A flat protein surface that mixes charged side chains with small greasy patches is awkward to bind: every polar group that a binder covers loses water and needs a new partner, while the nonpolar patches reward only a close fit. The site here, a set of strands and loops on a lectin from Pseudomonadota, posed that problem to a nanobody. All structures, and all gains, losses and ties in binding, were computed rather than measured.

Target sequence: MTNTLTPGQSLSKTQSIRSNNNGYELVLQEDGNLVLYRTIDMKALWASGTNGKAASRVIMQGDGNLVLYGYENHCSNPLWSSNTADHPSSYLILQDDGNLVIYYPKDPTWSSNTAS

Starting nanobody: QVQLVETGGGLVQAGGSLRLSCVASGGSSIINNDGWFRQAPGKERDFVAGILTSSGSIYYQDSVKGRFTISRDNAKNTVYLQMNSLKPEDTAVYYCKAKIYDKGRLGTEEDVWGRGTLVTVSS

The two are predicted to dock like this:
Amino acid sequence: MTNTLTPGQSLSKTQSIRSNNNGYELVLQEDGNLVLYRTIDMKALWASGTNGKAASRVIMQGDGNLVLYGYENHCSNPLWSSNTADHPSSYLILQDDGNLVIYYPKDPTWSSNTAS
Amino acid sequence: QVQLVETGGGLVQAGGSLRLSCVASGGSSIINNDGWFRQAPGKERDFVAGILTSSGSIYYQDSVKGRFTISRDNAKNTVYLQMNSLKPEDTAVYYCKAKIYDKGRLGTEEDVWGRGTLVTVSS
């Protein structure tokens, strides 16, 4: 069981991630909705609002955007996004406090200083 | 319209067992989650056990872990609660709940509740 989506990883319908303490679960449901549940009482804390849409998968893209894609009329189309593009190598984490967060790694710790 | 019907409640001695059933009928709906809640006299309705139907994940209130087992028969749209080692504190009206998506309605998601079944555990 994992609590993150790293760049390029995705959830298809019925797949989920869960916080490390097992207190929260994010699932892409059969109805097309992406929903964050608190597990102690199965309360929905957040949802993408895409129930009834032809959702296919949600992907943590390399550009830093988390995008829920549908597939309709032979085209892949976005149904929802975090609108966080231009943040390369960001990752999604479902934290033990129940917060669903995309973090952008941005501070270099060393460089050769060889850029032209 | 989806309807939920609970059966299996009754009077039982402490230490005994009961099995509750909840049958969902009506409509062609997607069940996103279902499970059991209970309400003891003078108390708020509390979560007991549930299933996130898509992922198959099962969750229990701490006070019933190891004593209660929830299961689902998808072919019959029935969710069960096997209650073992019953205590007087388990006395309550037990309600089945389902969160559904009905594709024939304008994309709405709804909570549907059963009417409840009384469980009384005598000491």

Residues were numbered sequentially along each chain, not by an antibody scheme. At the start, the binder's CDR2 faced the target's Arg18 and Glu25, CDR1 reached Gln29, Asp31 and Tyr37, CDR3 lay by Asp31, Asn51 and Gly52, and framework Phe47 covered Ile40, Asp41 and Met42. Each step mutated the template, meaning the best design so far. Below, mutated residues are the binder's and the residues they contact are the target's.

Step 1 combined p.Leu52Tyr, p.Ser54Gly and p.Tyr59Trp in CDR2. Leu52 had rested against Glu25, Tyr37 and Met42, and Ser54 against Thr14 and Gln29, with a hydrogen bond to the Glu30 backbone. Tyr59 had hydrogen-bonded to Arg18 and Glu25 while covering Thr39 and Met42. Predicted binding worsened sharply, and the template stayed. No reliable pose emerged, though two enlarged side chains could plausibly have crowded the loop.

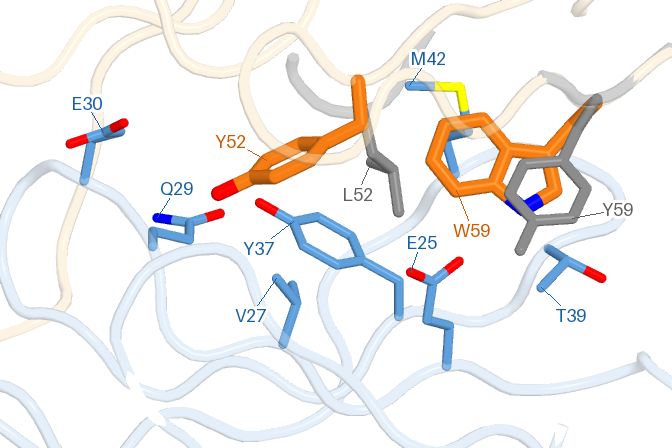
Mutations p.Tyr59Trp and p.Leu52Tyr overlaid on the template's pose, with old side chains gray, new ones orange and target residues, including Glu25, Tyr37 and Met42, blue. Throughout, dashed lines are the polar contacts of just the one model drawn; the text counts only contacts that most of the models share.

Step 2 paired p.Asn33Tyr in CDR1 with p.Tyr59Leu. The binder's Asn33 had hydrogen-bonded to Tyr37 and touched Met42, and Tyr59 had bridged Arg18 and Glu25. With both acquired, the complex was expected to be far less stable, so neither was kept. The variant could not be placed with confidence. A leucine side chain cannot hydrogen-bond, which may have left the charged pair poorly satisfied.

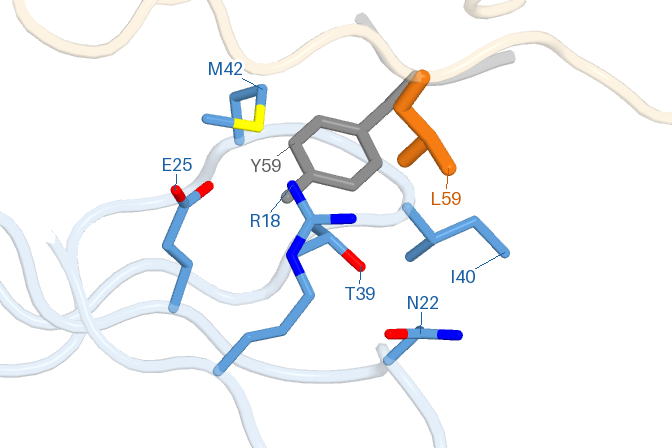
Mutation p.Tyr59Leu beside the target's Arg18, Glu25, Thr39 and Met42.

Step 3 introduced p.Ser28Asp, p.Leu52Ile and p.Ser54Ala. Ser28, in CDR1, had no lasting contact, Leu52 lay on Glu25, Tyr37 and Met42, and Ser54 bonded to the Glu30 backbone. Once these were in, the nanobody became a tighter binder in the prediction, and the new template. Asp28 stayed clear of the target, Ile52 settled against Val27 and Tyr37, and Ala54 only brushed Thr14 and the stretch from Val27 to Glu30. The binder's Ile30 also gained contact with Glu30. A better nonpolar fit around Val27 was a possible cause, but the step did not separate the mutations.

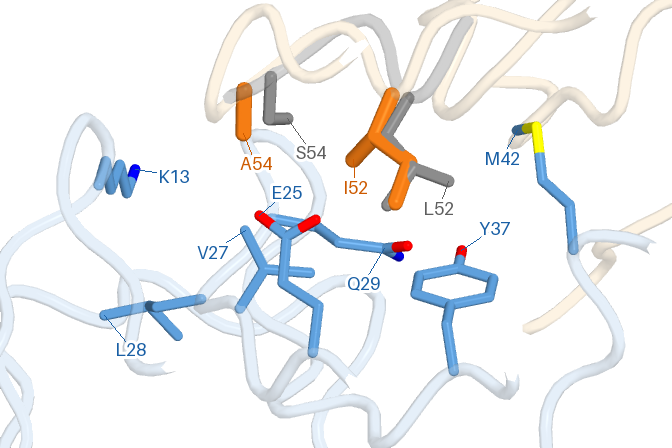
Mutations p.Ser54Ala and p.Leu52Ile near the target's Glu25, Val27, Gln29 and Tyr37.

Step 4 tried p.Ser55Val in CDR2 and p.Gly107Ala in CDR3. Ser55 had hydrogen-bonded to Glu25, and Gly107 had grazed Asn51. With the template as the baseline, the pair lowered predicted affinity and was dropped. Val55 met Thr14, Gln15 and Val27, while Ala107 held no contact. The added packing may not have repaid the loss of a hydroxyl beside a carboxylate.

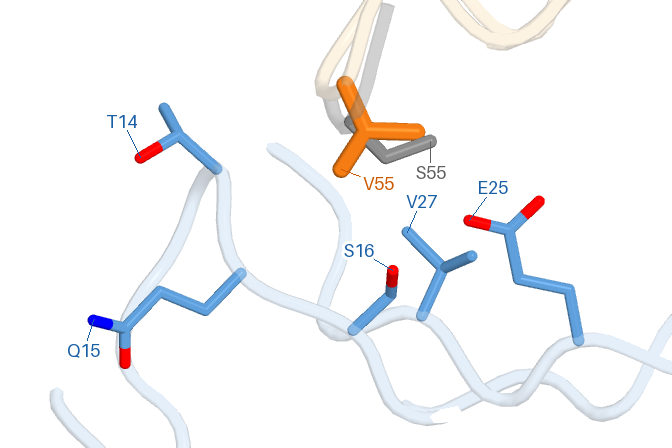
Mutation p.Ser55Val among the target's Thr14, Gln15, Glu25 and Val27.

Step 5 made p.Ala54Leu and p.Gly107Gln, at positions that had only skimmed the target, Ala54 near Thr14 and Val27 to Glu30, Gly107 near Asn51. Modelled binding worsened greatly, leaving the template unchanged. No dependable pose was found. Light contact need not mean spare room, and either longer side chain might have collided with the surface.

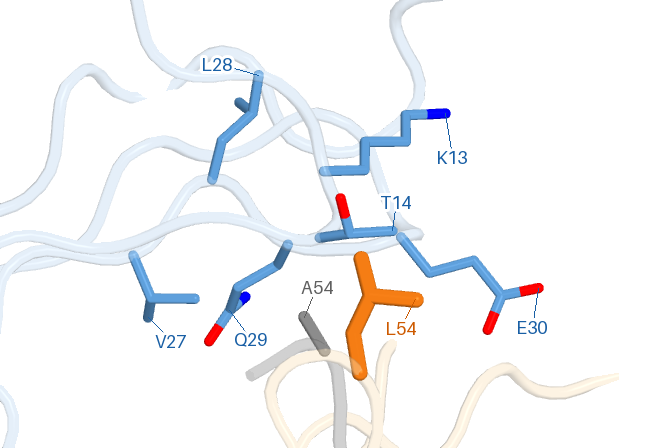
Mutation p.Ala54Leu near the target's Thr14, Val27, Gln29 and Glu30.

Step 6 brought together p.Asn33Arg, p.Ser55Asn and p.Tyr59Asn. The original residues had all made hydrogen bonds: Asn33 to Tyr37, Ser55 to Glu25, and Tyr59 to Arg18 and Glu25. The resulting complex was predicted to be much less stable and was set aside. Its geometry remained uncertain. All the replacements were polar, which suggested that polarity alone could not substitute for the right reach and direction.

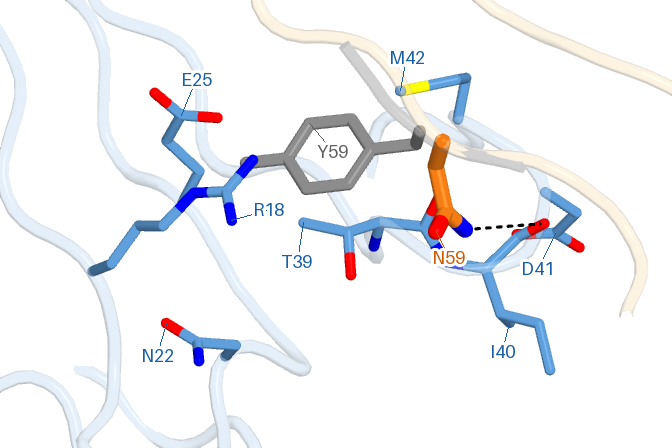
Mutation p.Tyr59Asn with the target's Arg18, Asn22, Glu25 and Thr39.

Step 7 tested p.Asn33Gly, p.Gly50Asp and p.Ala54Val. Asn33 had engaged Tyr37 and Met42, Gly50 in CDR2 had just reached Met42, and Ala54 had sat lightly by Thr14 and Val27. Once mutated, the nanobody was computed to be a far weaker binder, and the template stood. There was no trustworthy pose to inspect. Losing the bond to Tyr37 and putting a charge beside methionine were both plausible costs.

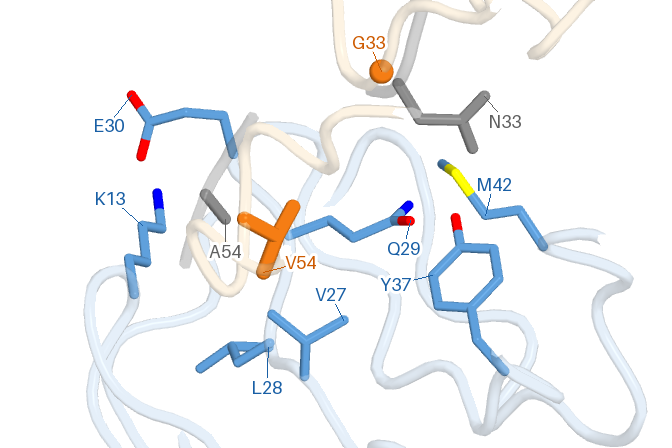
Mutations p.Ala54Val and p.Asn33Gly overlaid on the template's pose near the target's Val27, Gln29, Tyr37 and Met42.

Step 8 applied p.Ala54Gly, p.Ser55Arg and p.Tyr59Leu. Ala54 had skimmed the strand around Val27, while Ser55 and Tyr59 had shared Glu25, with Tyr59 also holding Arg18. Against the template, these lowered predicted affinity steeply and were discarded. The binder found no well-defined position. Arginine could in principle pair with Glu25, but it is much longer than serine and would have brought positive charge toward Arg18.

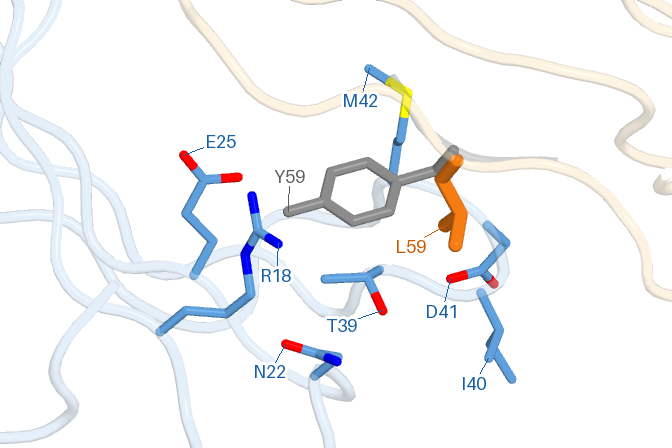
Mutation p.Tyr59Leu overlaid on the template's pose by the target's Arg18, Glu25 and Met42.

Step 9 spanned the CDRs with p.Asn32Gly, p.Ile52Thr and p.Tyr101Phe. Asn32 had touched Gln29 and hydrogen-bonded to Asp31, Ile52 had covered Val27 and Tyr37, and Tyr101 had lain across Asp31, Asn51 and Gly52. Binding was predicted to worsen severely, so nothing was carried forward. The pose was unresolved. Each mutation removed something, an amide, nonpolar bulk or a hydroxyl, and their effects could not be told apart.

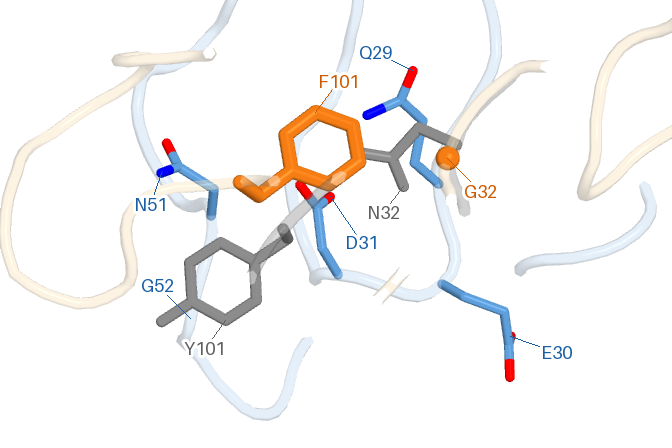
Mutations p.Tyr101Phe and p.Asn32Gly overlaid on the template's pose near the target's Gln29, Asp31, Asn51 and Gly52.

Step 10 joined p.Tyr59Gly to p.Tyr101Lys. Tyr59 had served Arg18, Glu25, Thr39 and Met42, and Tyr101 the loops at Asp31 and Asn51. With both changes, the modelled complex was far less stable, and the template was retained. No convincing arrangement appeared. Whatever attraction lysine offered Asp31 apparently did not make up for removing both rings.

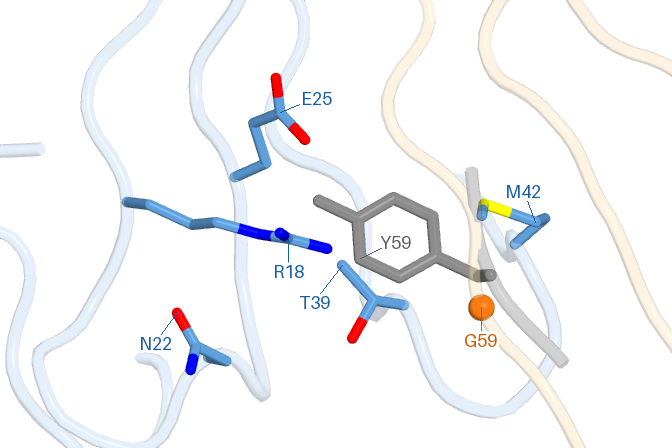
Mutation p.Tyr59Gly facing the target's Arg18, Glu25, Thr39 and Met42.

Step 11 comprised p.Asn32Arg, p.Ile51Val and p.Ser55Ile. Asn32 had bonded to Asp31, Ile51 in CDR2 had marginal contact with Met42, and Ser55 had bonded to Glu25. These made the nanobody a much weaker binder by prediction, and none was adopted. Its placement was again unreliable. Short polar partners of acidic residues had been exchanged for bulkier ones, which may not have fitted.

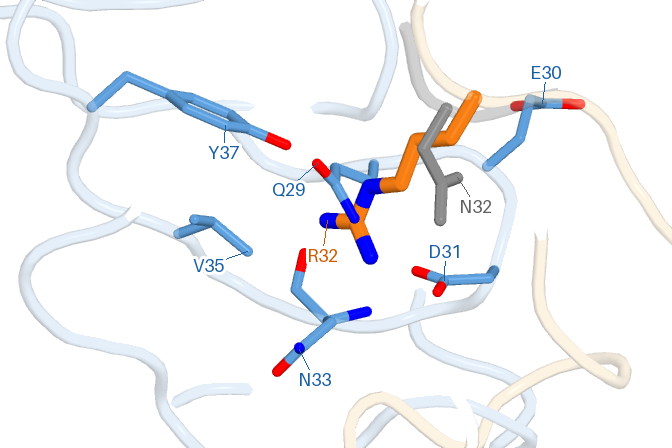
Mutation p.Asn32Arg overlaid on the template's pose beside the target's Gln29, Asp31 and Tyr37.

Step 12 made p.Lys99Arg alone, in CDR3, where the lysine had held no persistent contact. Relative to the template, it raised predicted affinity and was carried forward. Arg99 lightly touched Tyr37 and Ala44. Among the other binder residues, Ile52 added contact with Glu25 and Met42, Glu109 gained a hydrogen bond to Gln29, and Tyr59 let go of Met42. Since the charge was unchanged, the benefit probably came from the broad, flat guanidinium group and a small resettling of the interface.

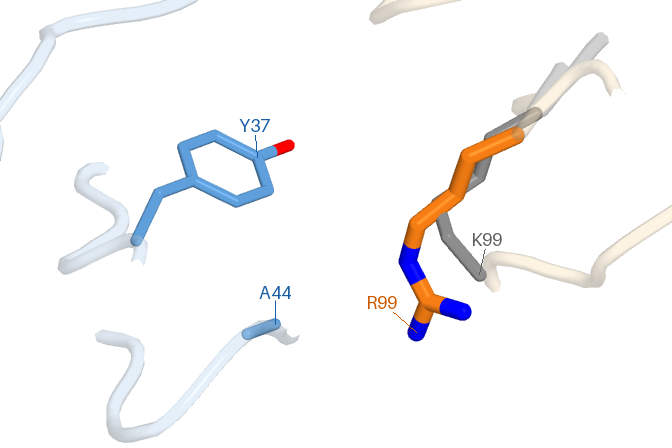
Mutation p.Lys99Arg next to the target's Tyr37 and Ala44.

Step 13 used p.Tyr59Trp and p.Tyr101Trp. Tyr59 had bonded to Arg18 and Glu25 and touched Thr39, while Tyr101 covered Asp31, Asn51 and Gly52. Computed binding worsened markedly, and the tyrosines stayed. Trp101 kept the same neighbors. Trp59 lay against Arg18, Asn22, Thr39 and Met42 and still bonded to Glu25, but no longer to Arg18. A tyrosine hydroxyl can both donate and accept hydrogen bonds, whereas the indole NH only donates, which may explain part of the loss.

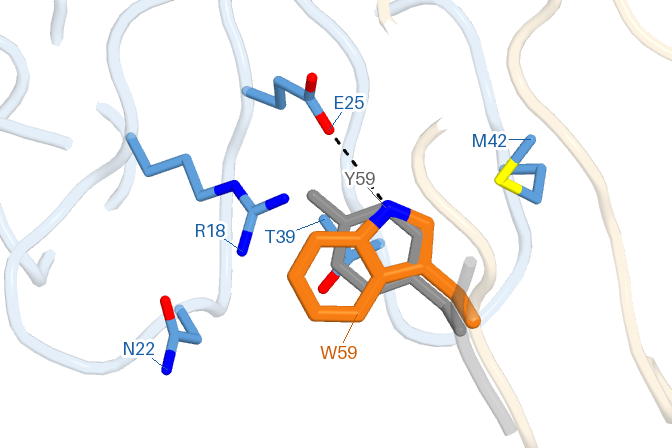
Mutation p.Tyr59Trp among the target's Arg18, Asn22, Glu25, Thr39 and Met42.

Step 14 restored a starting residue with p.Ala54Ser. The alanine had made only faint contact with Thr14 and Val27 to Glu30. With serine back, the complex was expected to be less stable, so alanine remained. Ser54 touched Thr14 and regained its bond to the Glu30 backbone, but the binder's Ile52 lost Val27. The hydrogen bond seemed to come at the expense of neighboring nonpolar packing.

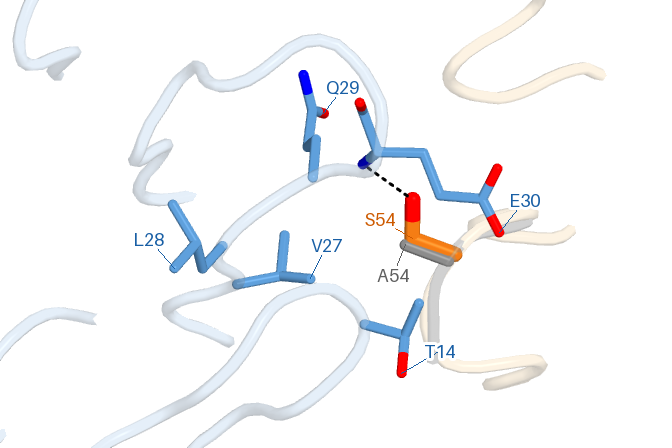
Mutation p.Ala54Ser near the target's Thr14, Val27 and Glu30.

Step 15 introduced p.Ser29Phe in CDR1 and p.Thr108Pro in CDR3, where neither original residue had a stable contact. The nanobody became a tighter binder in the model and replaced the template. Phe29 remained off the target and Pro108 only grazed Asn51, but the binder's Arg99 now rested firmly on Tyr37 and its Gly107 backbone bonded to Asn51. Proline may have steadied CDR3 in a useful shape, although an indirect contribution from Phe29 could not be excluded.

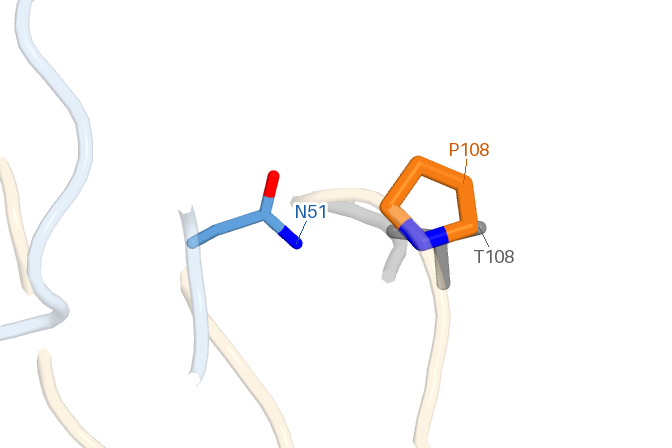
Mutation p.Thr108Pro beside the target's Asn51.

Step 16 combined p.Arg99Leu and p.Gly107Val. Arg99 had leaned on Tyr37, and Gly107 had made the backbone bond to Asn51. Taking the template as baseline, they lowered predicted affinity substantially and were not kept. Leu99 scarcely reached Tyr37, and Val107 lost contact. The binder's Ile30, Ile52 and Glu109 also gave up their interactions with Glu30, Val27 and Gln29, respectively. Leucine was probably too short, and valine may have disfavored a backbone shape open to glycine.

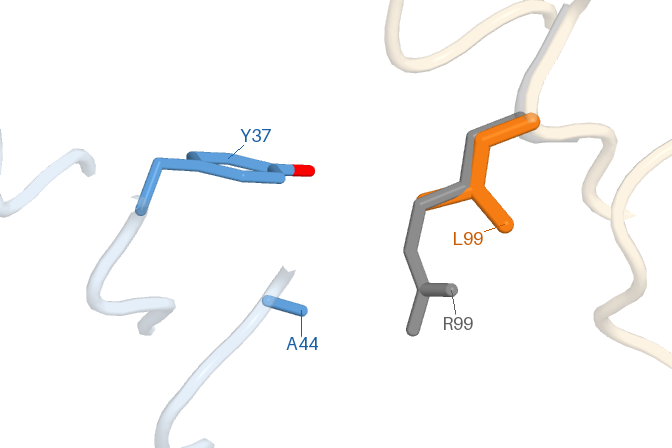
Mutation p.Arg99Leu with the target's Tyr37 and Ala44.

Step 17 tried p.Ala54Ser with p.Arg99Lys. In this template Ala54 had sat against Thr14 and Arg99 against Tyr37. Predicted binding worsened greatly, and the template held its place. Ser54 bonded to the Glu30 backbone and Lys99 lost the target. The binder's Tyr59 recovered Met42, but Ile52 left Val27 and Glu109 lost its bond to Gln29. This agreed with the separate tests of each position in steps 12 and 14.

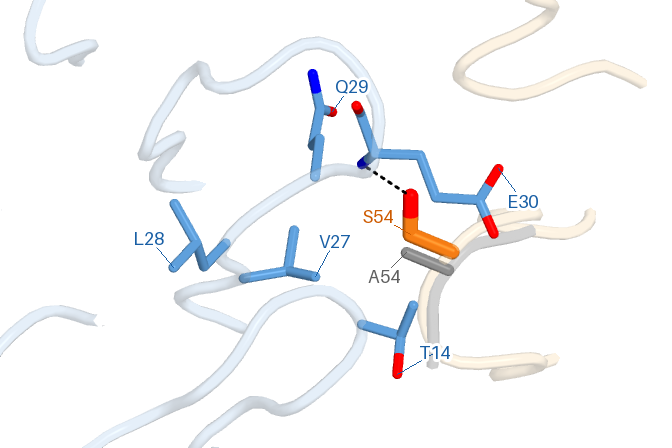
Mutation p.Ala54Ser with the target's Thr14, Val27, Gln29 and Glu30.

The best design overall came from step 15 and carried p.Ser28Asp, p.Ser29Phe, p.Leu52Ile, p.Ser54Ala, p.Lys99Arg and p.Thr108Pro. It was predicted to bind far better than the start, with a confidently modelled interface.

Final nanobody: QVQLVETGGGLVQAGGSLRLSCVASGGDFIINNDGWFRQAPGKERDFVAGIITASGSIYYQDSVKGRFTISRDNAKNTVYLQMNSLKPEDTAVYYCKARIYDKGRLGPEEDVWGRGTLVTVSS

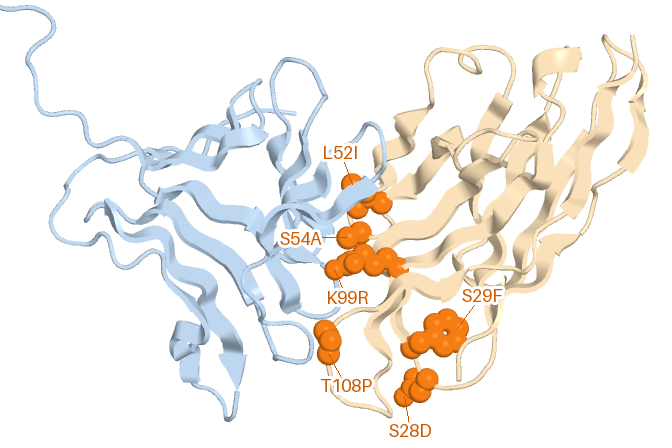
The whole final complex, with the target pale blue, the binder pale orange and side chains that differ from the start as orange spheres.

For this target, the predictions favored hydroxyl groups at the charged patch: binder Ser55 for Glu25, and Ser57 and Tyr59 for both Arg18 and Glu25. Short amides at binder positions 32 and 33 served the target's Asp31 and Tyr37, and the rings of Phe47 and Tyr101 covered the Met42 and Asn51 regions. Ser57 and Phe47 were never varied, and the others changed only in combination, so their individual worth remained an inference.

The clearest preferences were for alanine over serine at binder position 54 and arginine over lysine at 99, next to the target's Tyr37. The favored design also had nonpolar Ile52 over Val27, Tyr37 and Met42, and Gly107 followed by proline at Asn51. The predictions argued against replacing Tyr59, adding bulk at 54, 55 or 107, and gaining a hydrogen bond at the cost of nearby packing.